# Refining a nanobody against bacterial structural protein P5

The target, structural protein P5 or one domain of it: MAIPRGIRNNNPGNIRHGDKWKGLAPTQGDPDFCTFATPEYGIRAMAVLLLNYQRKQGLKTVRQIISRWAPPTENNTEAYIRHVAERLGVGPDDPIVVADVLPTLVACIIRHENGQHPYDTATIGRGVGMAVERA

The starting nanobody: EVQLVESGGGLVQPGGSLTLSCAASGFTFSVFLMAWYRQAPGKKRELVAGVFSRGRTHYMDSVKGRFTISRDNAKNSVYLQMNSLRAEDTAVYYCAAGFSLLFTETEGYWGQGTLVTVSS

Folding the sequences together gives this model.
Amino acid sequence: MAIPRGIRNNNPGNIRHGDKWKGLAPTQGDPDFCTFATPEYGIRAMAVLLLNYQRKQGLKTVRQIISRWAPPTENNTEAYIRHVAERLGVGPDDPIVVADVLPTLVACIIRHENGQHPYDTATIGRGVGMAVERA
Amino acid sequence: EVQLVESGGGLVQPGGSLTLSCAASGFTFSVFLMAWYRQAPGKKRELVAGVFSRGRTHYMDSVKGRFTISRDNAKNSVYLQMNSLRAEDTAVYYCAAGFSLLFTETEGYWGQGTLVTVSS
């Protein structure tokens, strides 16, 4: 069974080339997506992007954040948005504080992007922890 | 090694109060959702209350106004203050750490549980 592209790349958010990220692997074998040296650095990059959606781009809601992360398809995006909102105990259009809910957002995005979530809680926590450190 | 250790369960009369505590170790406590779940005999485990890393809370409807969840990130601890207890609150209460309000037993960390019995 093929390992999802994001999992192979230690880049479970499928972050595209462009920015300089901490923890990029020395070899970048995927033409579209970054390869990180460890899953924690890929998760950190997801968390940093999510924080920046709110801090720099002013996004406030689950709908806005998920729509920015994943380009919509007809039915999948709305169901995905409702699923994330349910996990957070909010409506899709309610304001949220991203820093309050980072592990939830990261885990939901990983499962959506890769069809699975292979990381234990400690790996998620270390990656998110590196992103929130002295923001 | 991750540990979640509950305490404070016991027998209490209807209308009484209890405080449950959970001491956490072995993970980055301050970034996770912490929650209390309960399971009554013959029933499915259900979320009672959750508290996000910066203090936003969520409660099931039947406990709103009676129960208060709180966390102390400096002590890696989470608490459930239970007031105005009713017979239907009788259950094993579990401390949990995870990604969301609705996570499975395999998606997070779980304590061993502490029994709360509300009986005359």

The site was mostly helical. It ran from target Arg87 and Leu88, past a short loop, to Asp100 and Thr104, and included the helix bearing Thr121 and Val128. All three of the nanobody's binding loops, CDR1 to CDR3, reached it. Residues are numbered sequentially along each chain, not by an antibody scheme.

All structures and outcomes were computed, and none was confirmed by experiment. Each candidate was made from, and compared with, the best design so far, called the baseline.

## 1. Ser100Glu + Phe103Val

In CDR3, Ser100 hydrogen-bonded to target Arg87, which Phe103 only grazed. The candidate came out behind in the prediction. Glu100 formed a salt bridge with Arg87 and Val103 stayed peripheral, while binder Phe99 lost contact with target Ala107. Neither replacement could be blamed alone.

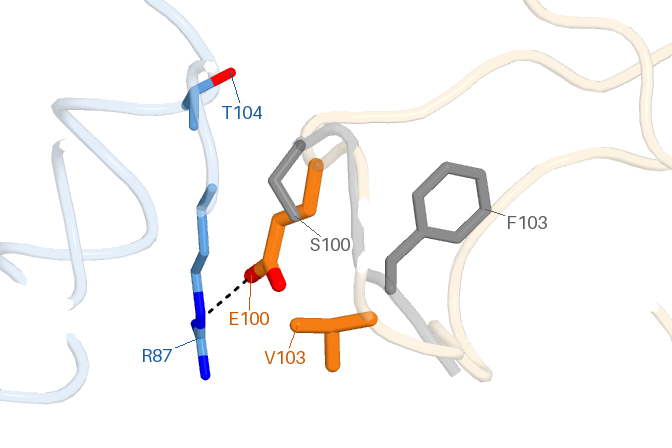
Ser100Glu + Phe103Val near target Arg87 and Thr104, with old side chains gray, new ones orange and target residues blue. Only one of the repeated predictions is pictured each time, with dashes for its possible hydrogen bonds; the text counts only contacts that most of the models share.

## 2. Arg54Lys + Leu101Ile

Arg54 in CDR2 rested against target Ala99 and Asp100. Leu101 in CDR3 touched target Leu88 and shared a backbone hydrogen bond with Arg87. Predicted affinity increased, and both replacements entered the baseline. Lys54 kept the arginine's contacts, while Ile101 kept the backbone bond but left Leu88. Binder Ser53 gained a hydrogen bond to target Ala99, and binder Leu102 lost one to Arg87. These mixed changes did not show which replacement helped.

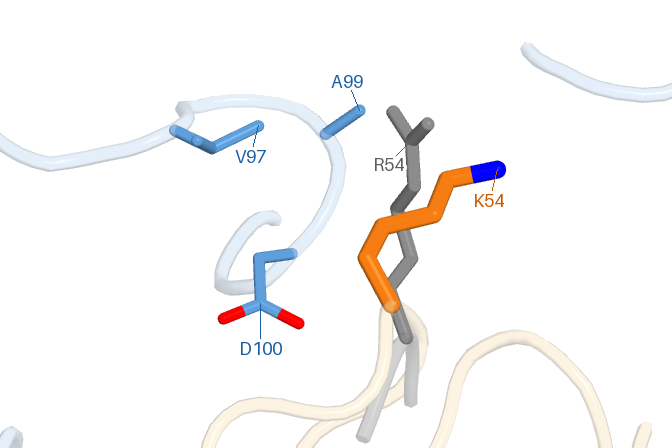
Arg54Lys beside target Val97, Ala99 and Asp100.

## 3. Ser100Asp

Binder Ser100 still lay against target Arg87 and hydrogen-bonded to it. With aspartate there, the nanobody was expected to be a stronger binder, and it became the baseline. The new side chain kept the packing and formed a salt bridge. A short acid probably complemented the arginine's charge without crowding the loop.

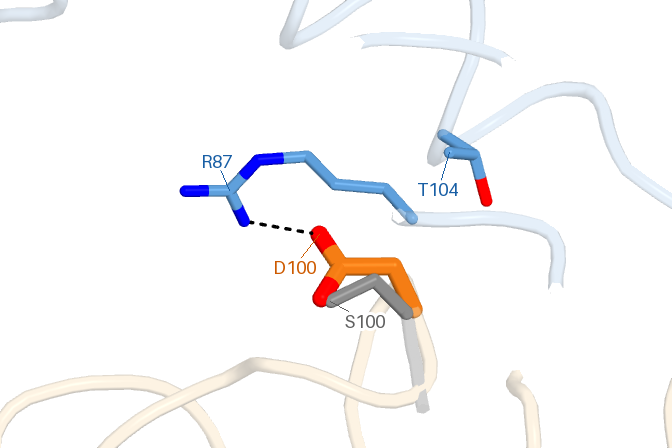
Ser100Asp beside target Arg87 and Thr104.

## 4. Phe99Asn

Phe99 in CDR3 nestled among target Pro103, Thr121 and Ile124, with its backbone bonded to Thr104. The candidate was inferior by the score. Asn99 retained that bond and touched target Pro103 and Ala107, but no longer reached Thr121 or Ile124. A small polar group apparently covered this largely nonpolar patch less well than a ring.

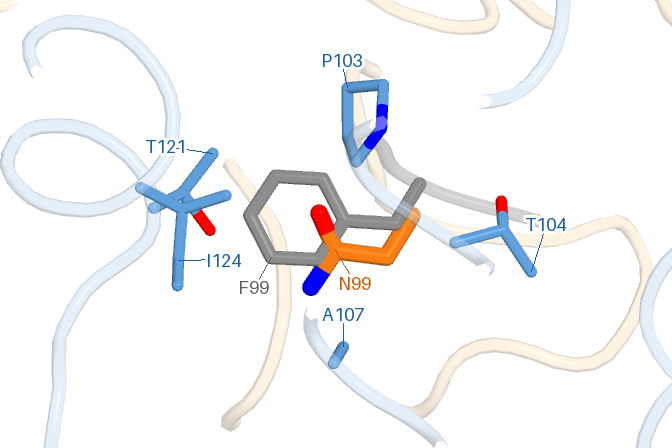
Phe99Asn among target Pro103, Thr104, Ala107, Thr121 and Ile124.

## 5. Phe52Arg

The ring of Phe52 in CDR2 lay on target Leu88, Asp100 and Val101. Predicted affinity decreased sharply. Arg52 lost the Leu88 contact, binder Ser53 lost a hydrogen bond, and binder Arg56 lost its bonds to target Leu88 and Asp100. A flexible, charged side chain probably suited this hydrophobic spot poorly and unsettled its neighbors.

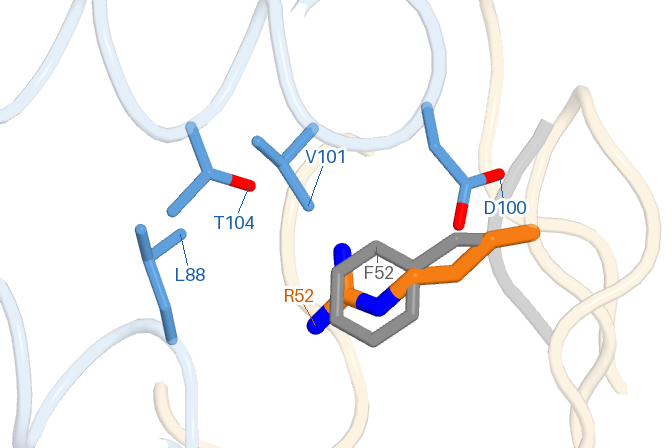
Phe52Arg with target Leu88, Asp100, Val101 and Thr104.

## 6. Ile101Tyr

Binder Ile101 now leaned on target Arg87 as well as pairing with its backbone. The tyrosine version was less likely to bind, by the model. Tyr101 found no lasting contact, and CDR2 lost its hold on target Leu88 and a hydrogen bond to target Asp100. The ring may have been too bulky for the loop to sit closely.

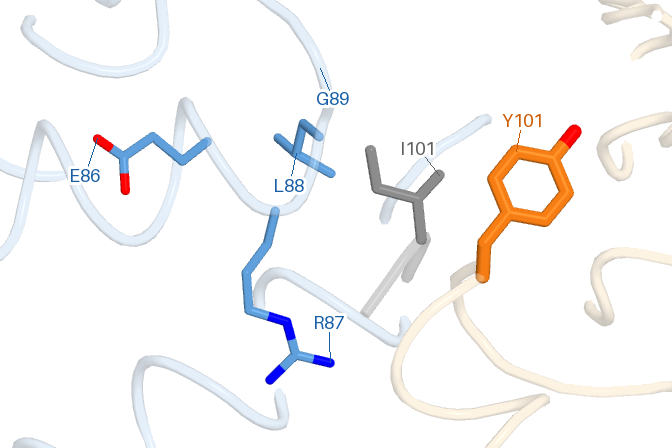
Ile101Tyr near target Glu86, Arg87, Leu88 and Gly89.

## 7. Arg56Tyr

Arg56 in CDR2 formed a salt bridge with target Asp100 and a hydrogen bond to the backbone of target Leu88. This candidate came out far behind in the prediction. Tyr56 instead bonded to the backbone of target Gly89 and touched Val90. These neutral contacts seemed a poor substitute for the charge pair.

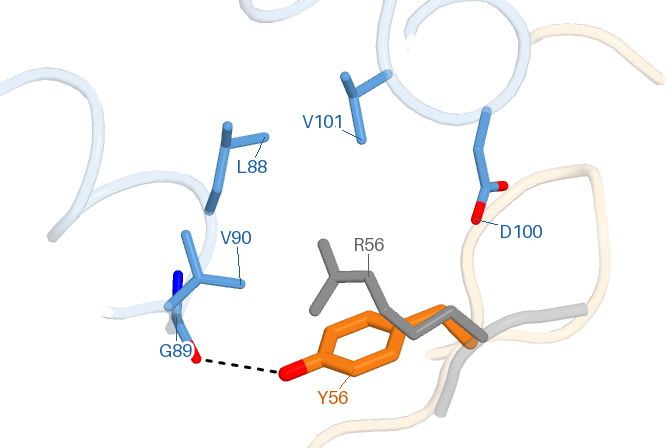
Arg56Tyr with target Leu88, Gly89, Val90 and Asp100.

## 8. Leu102Glu

Leu102 in CDR3 lay across target Glu86 and Arg87. The replacement was expected to give a weaker binder. Glu102 left Glu86 and only brushed Arg87, forming no salt bridge. Lost nonpolar packing, perhaps with repulsion from Glu86, was a likely cause.

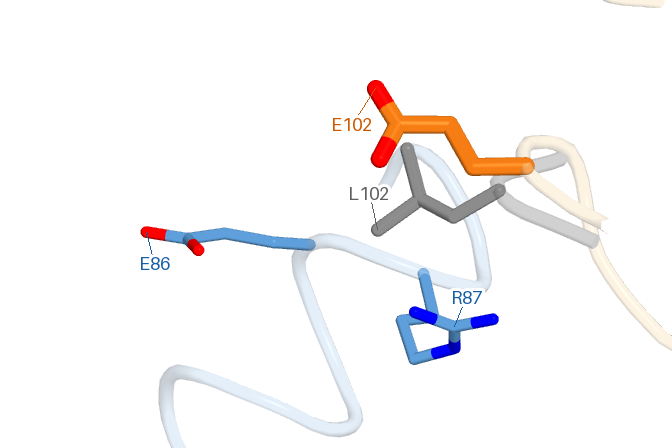
Leu102Glu beside target Glu86 and Arg87.

## 9. Ile101Arg

Binder Ile101 held target Arg87 through packing and a backbone hydrogen bond. By the score, arginine was markedly inferior. Arg101 bonded to the backbone of target Glu86 and touched Gly89, but gave up both Arg87 contacts. As with tyrosine, a larger side chain appeared to disrupt the backbone pairing.

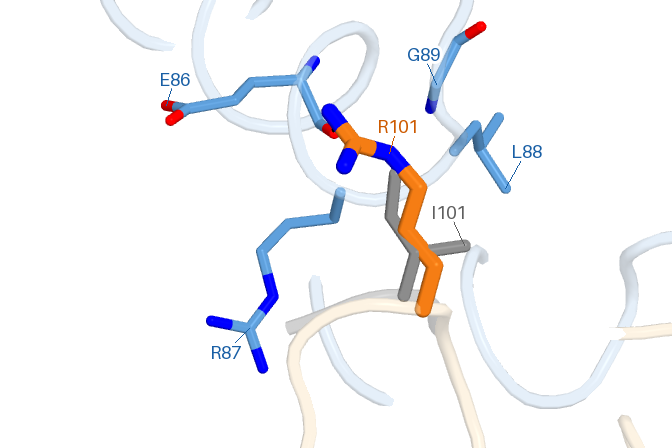
Ile101Arg near target Glu86, Arg87, Leu88 and Gly89.

## 10. Phe52Tyr

This replacement added a hydroxyl to binder Phe52, the ring covering target Leu88, Asp100 and Val101. Predicted affinity decreased. Tyr52 lost Leu88, and binder Ser53, Arg56 and Ile101 each lost a hydrogen bond, although CDR3 gained polar contacts with target Thr104 and Arg87. Together with the arginine result, this suggested that the position preferred a wholly nonpolar side chain.

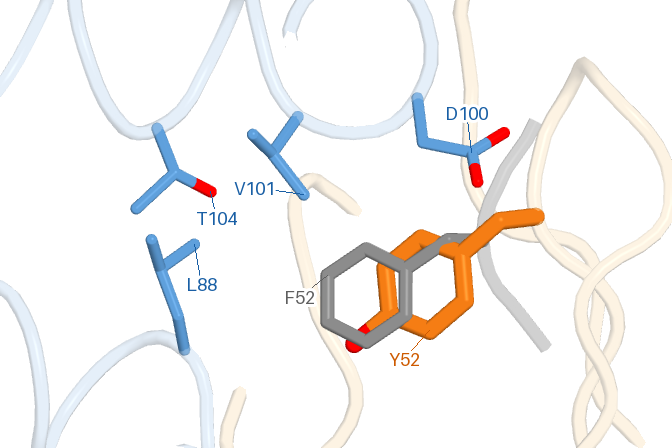
Phe52Tyr with target Leu88, Asp100, Val101 and Thr104.

## 11. Val31Asp

Val31 in CDR1 made a hydrophobic contact with target Val128. By the model, the candidate was much less likely to bind. It could not be placed reliably on the target, so its contacts were unknown. The cost of putting a charge against a nonpolar surface was a plausible reason.

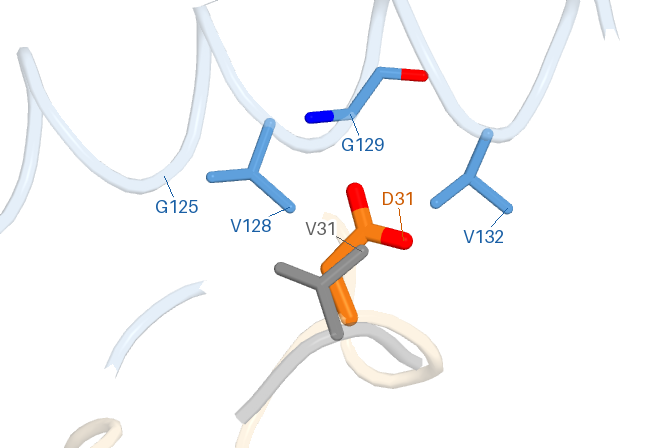
Val31Asp, laid onto the earlier design's pose, near target Gly125, Val128, Gly129 and Val132.

## 12. His58Tyr + Leu102Tyr

His58 in CDR2 just reached target Gly89, while binder Leu102 rested on target Glu86 and Arg87. The pair came out behind in the prediction. Tyr58 had no persistent contact, and Tyr102 only skimmed the leucine's former partners. Looser packing at 102 may have contributed, but the two effects were not separated.

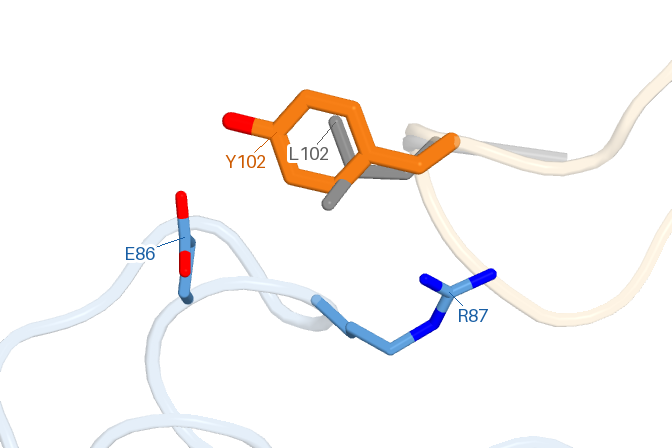
Leu102Tyr beside target Glu86 and Arg87.

## 13. Glu107Trp

Glu107 in CDR3 made only glancing contact with target Arg111 and Thr121. A much weaker binder was expected with tryptophan. Trp107 scarcely met Thr121, while binder Ile101 and Tyr109 lost their hydrogen bonds to target Arg87 and Ala122, respectively. The large ring may have distorted CDR3 as a whole.

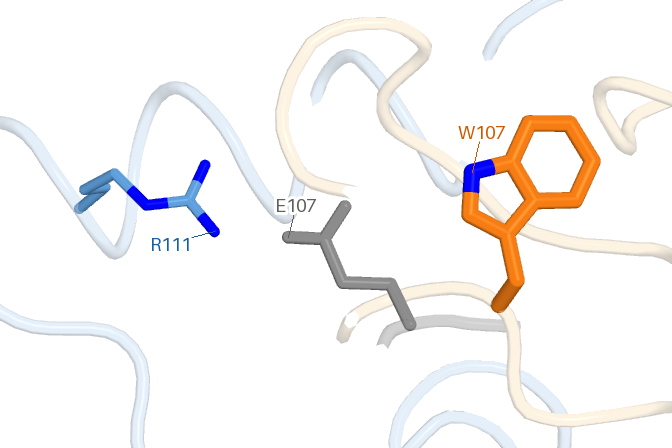
Glu107Trp near target Arg111.

## 14. Asp100Glu

Binder Asp100 lay against target Arg87 in a salt bridge. When it was lengthened by one methylene, predicted affinity decreased steeply. Glu100 kept the bridge, but binder Ile101 and Leu102 no longer packed against Arg87. The longer acid probably held the loop away, which would also fit the result for candidate 1.

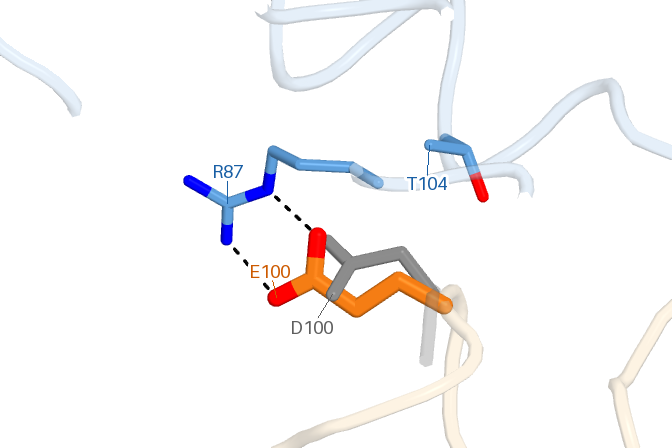
Binder Asp100Glu beside target Arg87 and Thr104.

## 15. Leu33Tyr

Leu33 in CDR1 had no consistent contact with the target. The candidate was far superior by the score and became the baseline. Tyr33 made no steady contact either, but binder Ser53, Asp100 and Glu107 gained hydrogen bonds to target Asp100, Thr104 and Thr121, respectively. Binder Gly108 lost its bond to Thr121, and Ile101 its packing against target Arg87. The tyrosine may have acted indirectly by supporting the neighboring loops, though the contacts did not establish this.

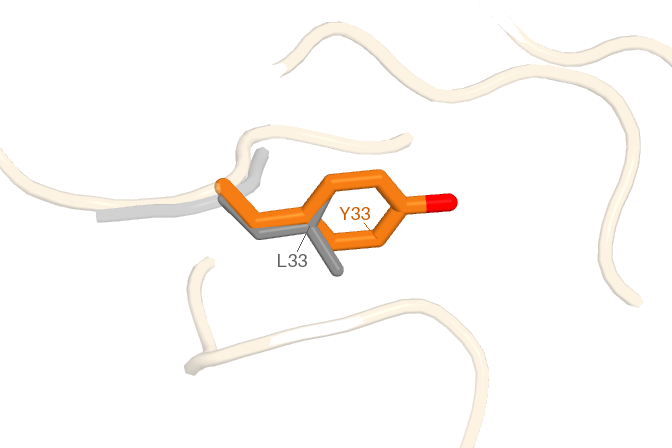
Leu33Tyr, with no target residue close enough to be drawn.

## 16. Leu102Ile

Binder Leu102, lying on target Glu86 and Arg87, was exchanged for its isomer. The prediction put this candidate far behind. Ile102 touched the same residues, but binder Ser53 and Glu107 lost their newly gained hydrogen bonds. Branching nearer the backbone may have shifted the loop; the local contacts did not explain so large an effect.

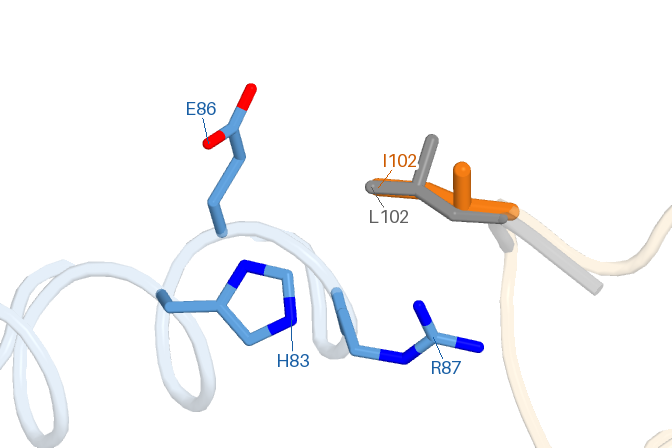
Leu102Ile near target His83, Glu86 and Arg87.

## 17. Phe32Leu

Phe32 in CDR1 covered target Thr121 and Gly125. Leucine made the nanobody less likely to bind, by the model. Leu32 reached only Thr121, and binder Ser53 lost its backbone pairing with target Asp100, although CDR3 gained contacts with target Arg111 and His117. A flat ring probably fitted better over the space left by the glycine.

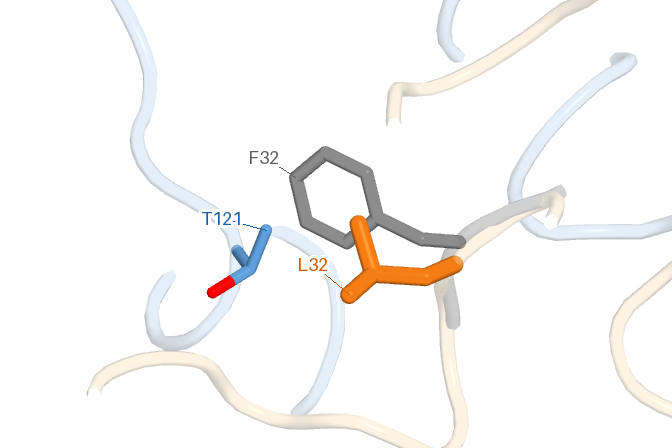
Phe32Leu beside target Thr121, with the old binder laid onto the new pose.

## The final design and what the target favors

Candidate 15 was the best overall, carrying Leu33Tyr + Arg54Lys + Ser100Asp + Leu101Ile. It was expected to be a much stronger binder than the starting nanobody, and its interface was predicted with confidence.

Its sequence: EVQLVESGGGLVQPGGSLTLSCAASGFTFSVFYMAWYRQAPGKKRELVAGVFSKGRTHYMDSVKGRFTISRDNAKNSVYLQMNSLRAEDTAVYYCAAGFDILFTETEGYWGQGTLVTVSS

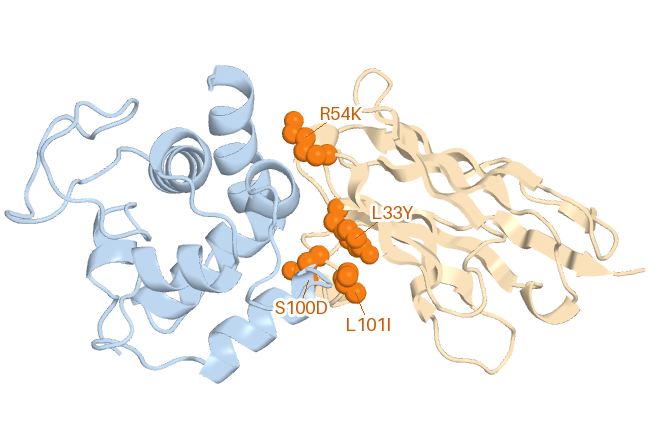
The final complex, with the target pale blue, the binder pale orange and side chains that differ from the start as orange spheres.

The predictions favored nonpolar binder side chains across the site: Val31 on target Val128 and Val132, Phe32 over Gly125, Phe52 on Leu88 and Val101, and Phe99 among Pro103, Ala107 and Ile124. They also favored two charge pairs, binder Arg56 with target Asp100, and binder Asp100 with target Arg87, where the acid needed to be short. Beside that acid, they preferred an aliphatic residue at 101 that preserved the backbone pairing, and leucine at 102. Tyrosine at binder position 33 helped greatly without steadily touching the target, while Lys54 and Ile101 were supported only as a pair.

The predictions disfavored polar or charged groups at the hydrophobic contacts, and bulky side chains at binder positions 101 and 107. Even conservative replacements at 52, 100 and 102 lowered predicted affinity, each with contacts lost elsewhere, so a side chain was best judged together with the loops around it.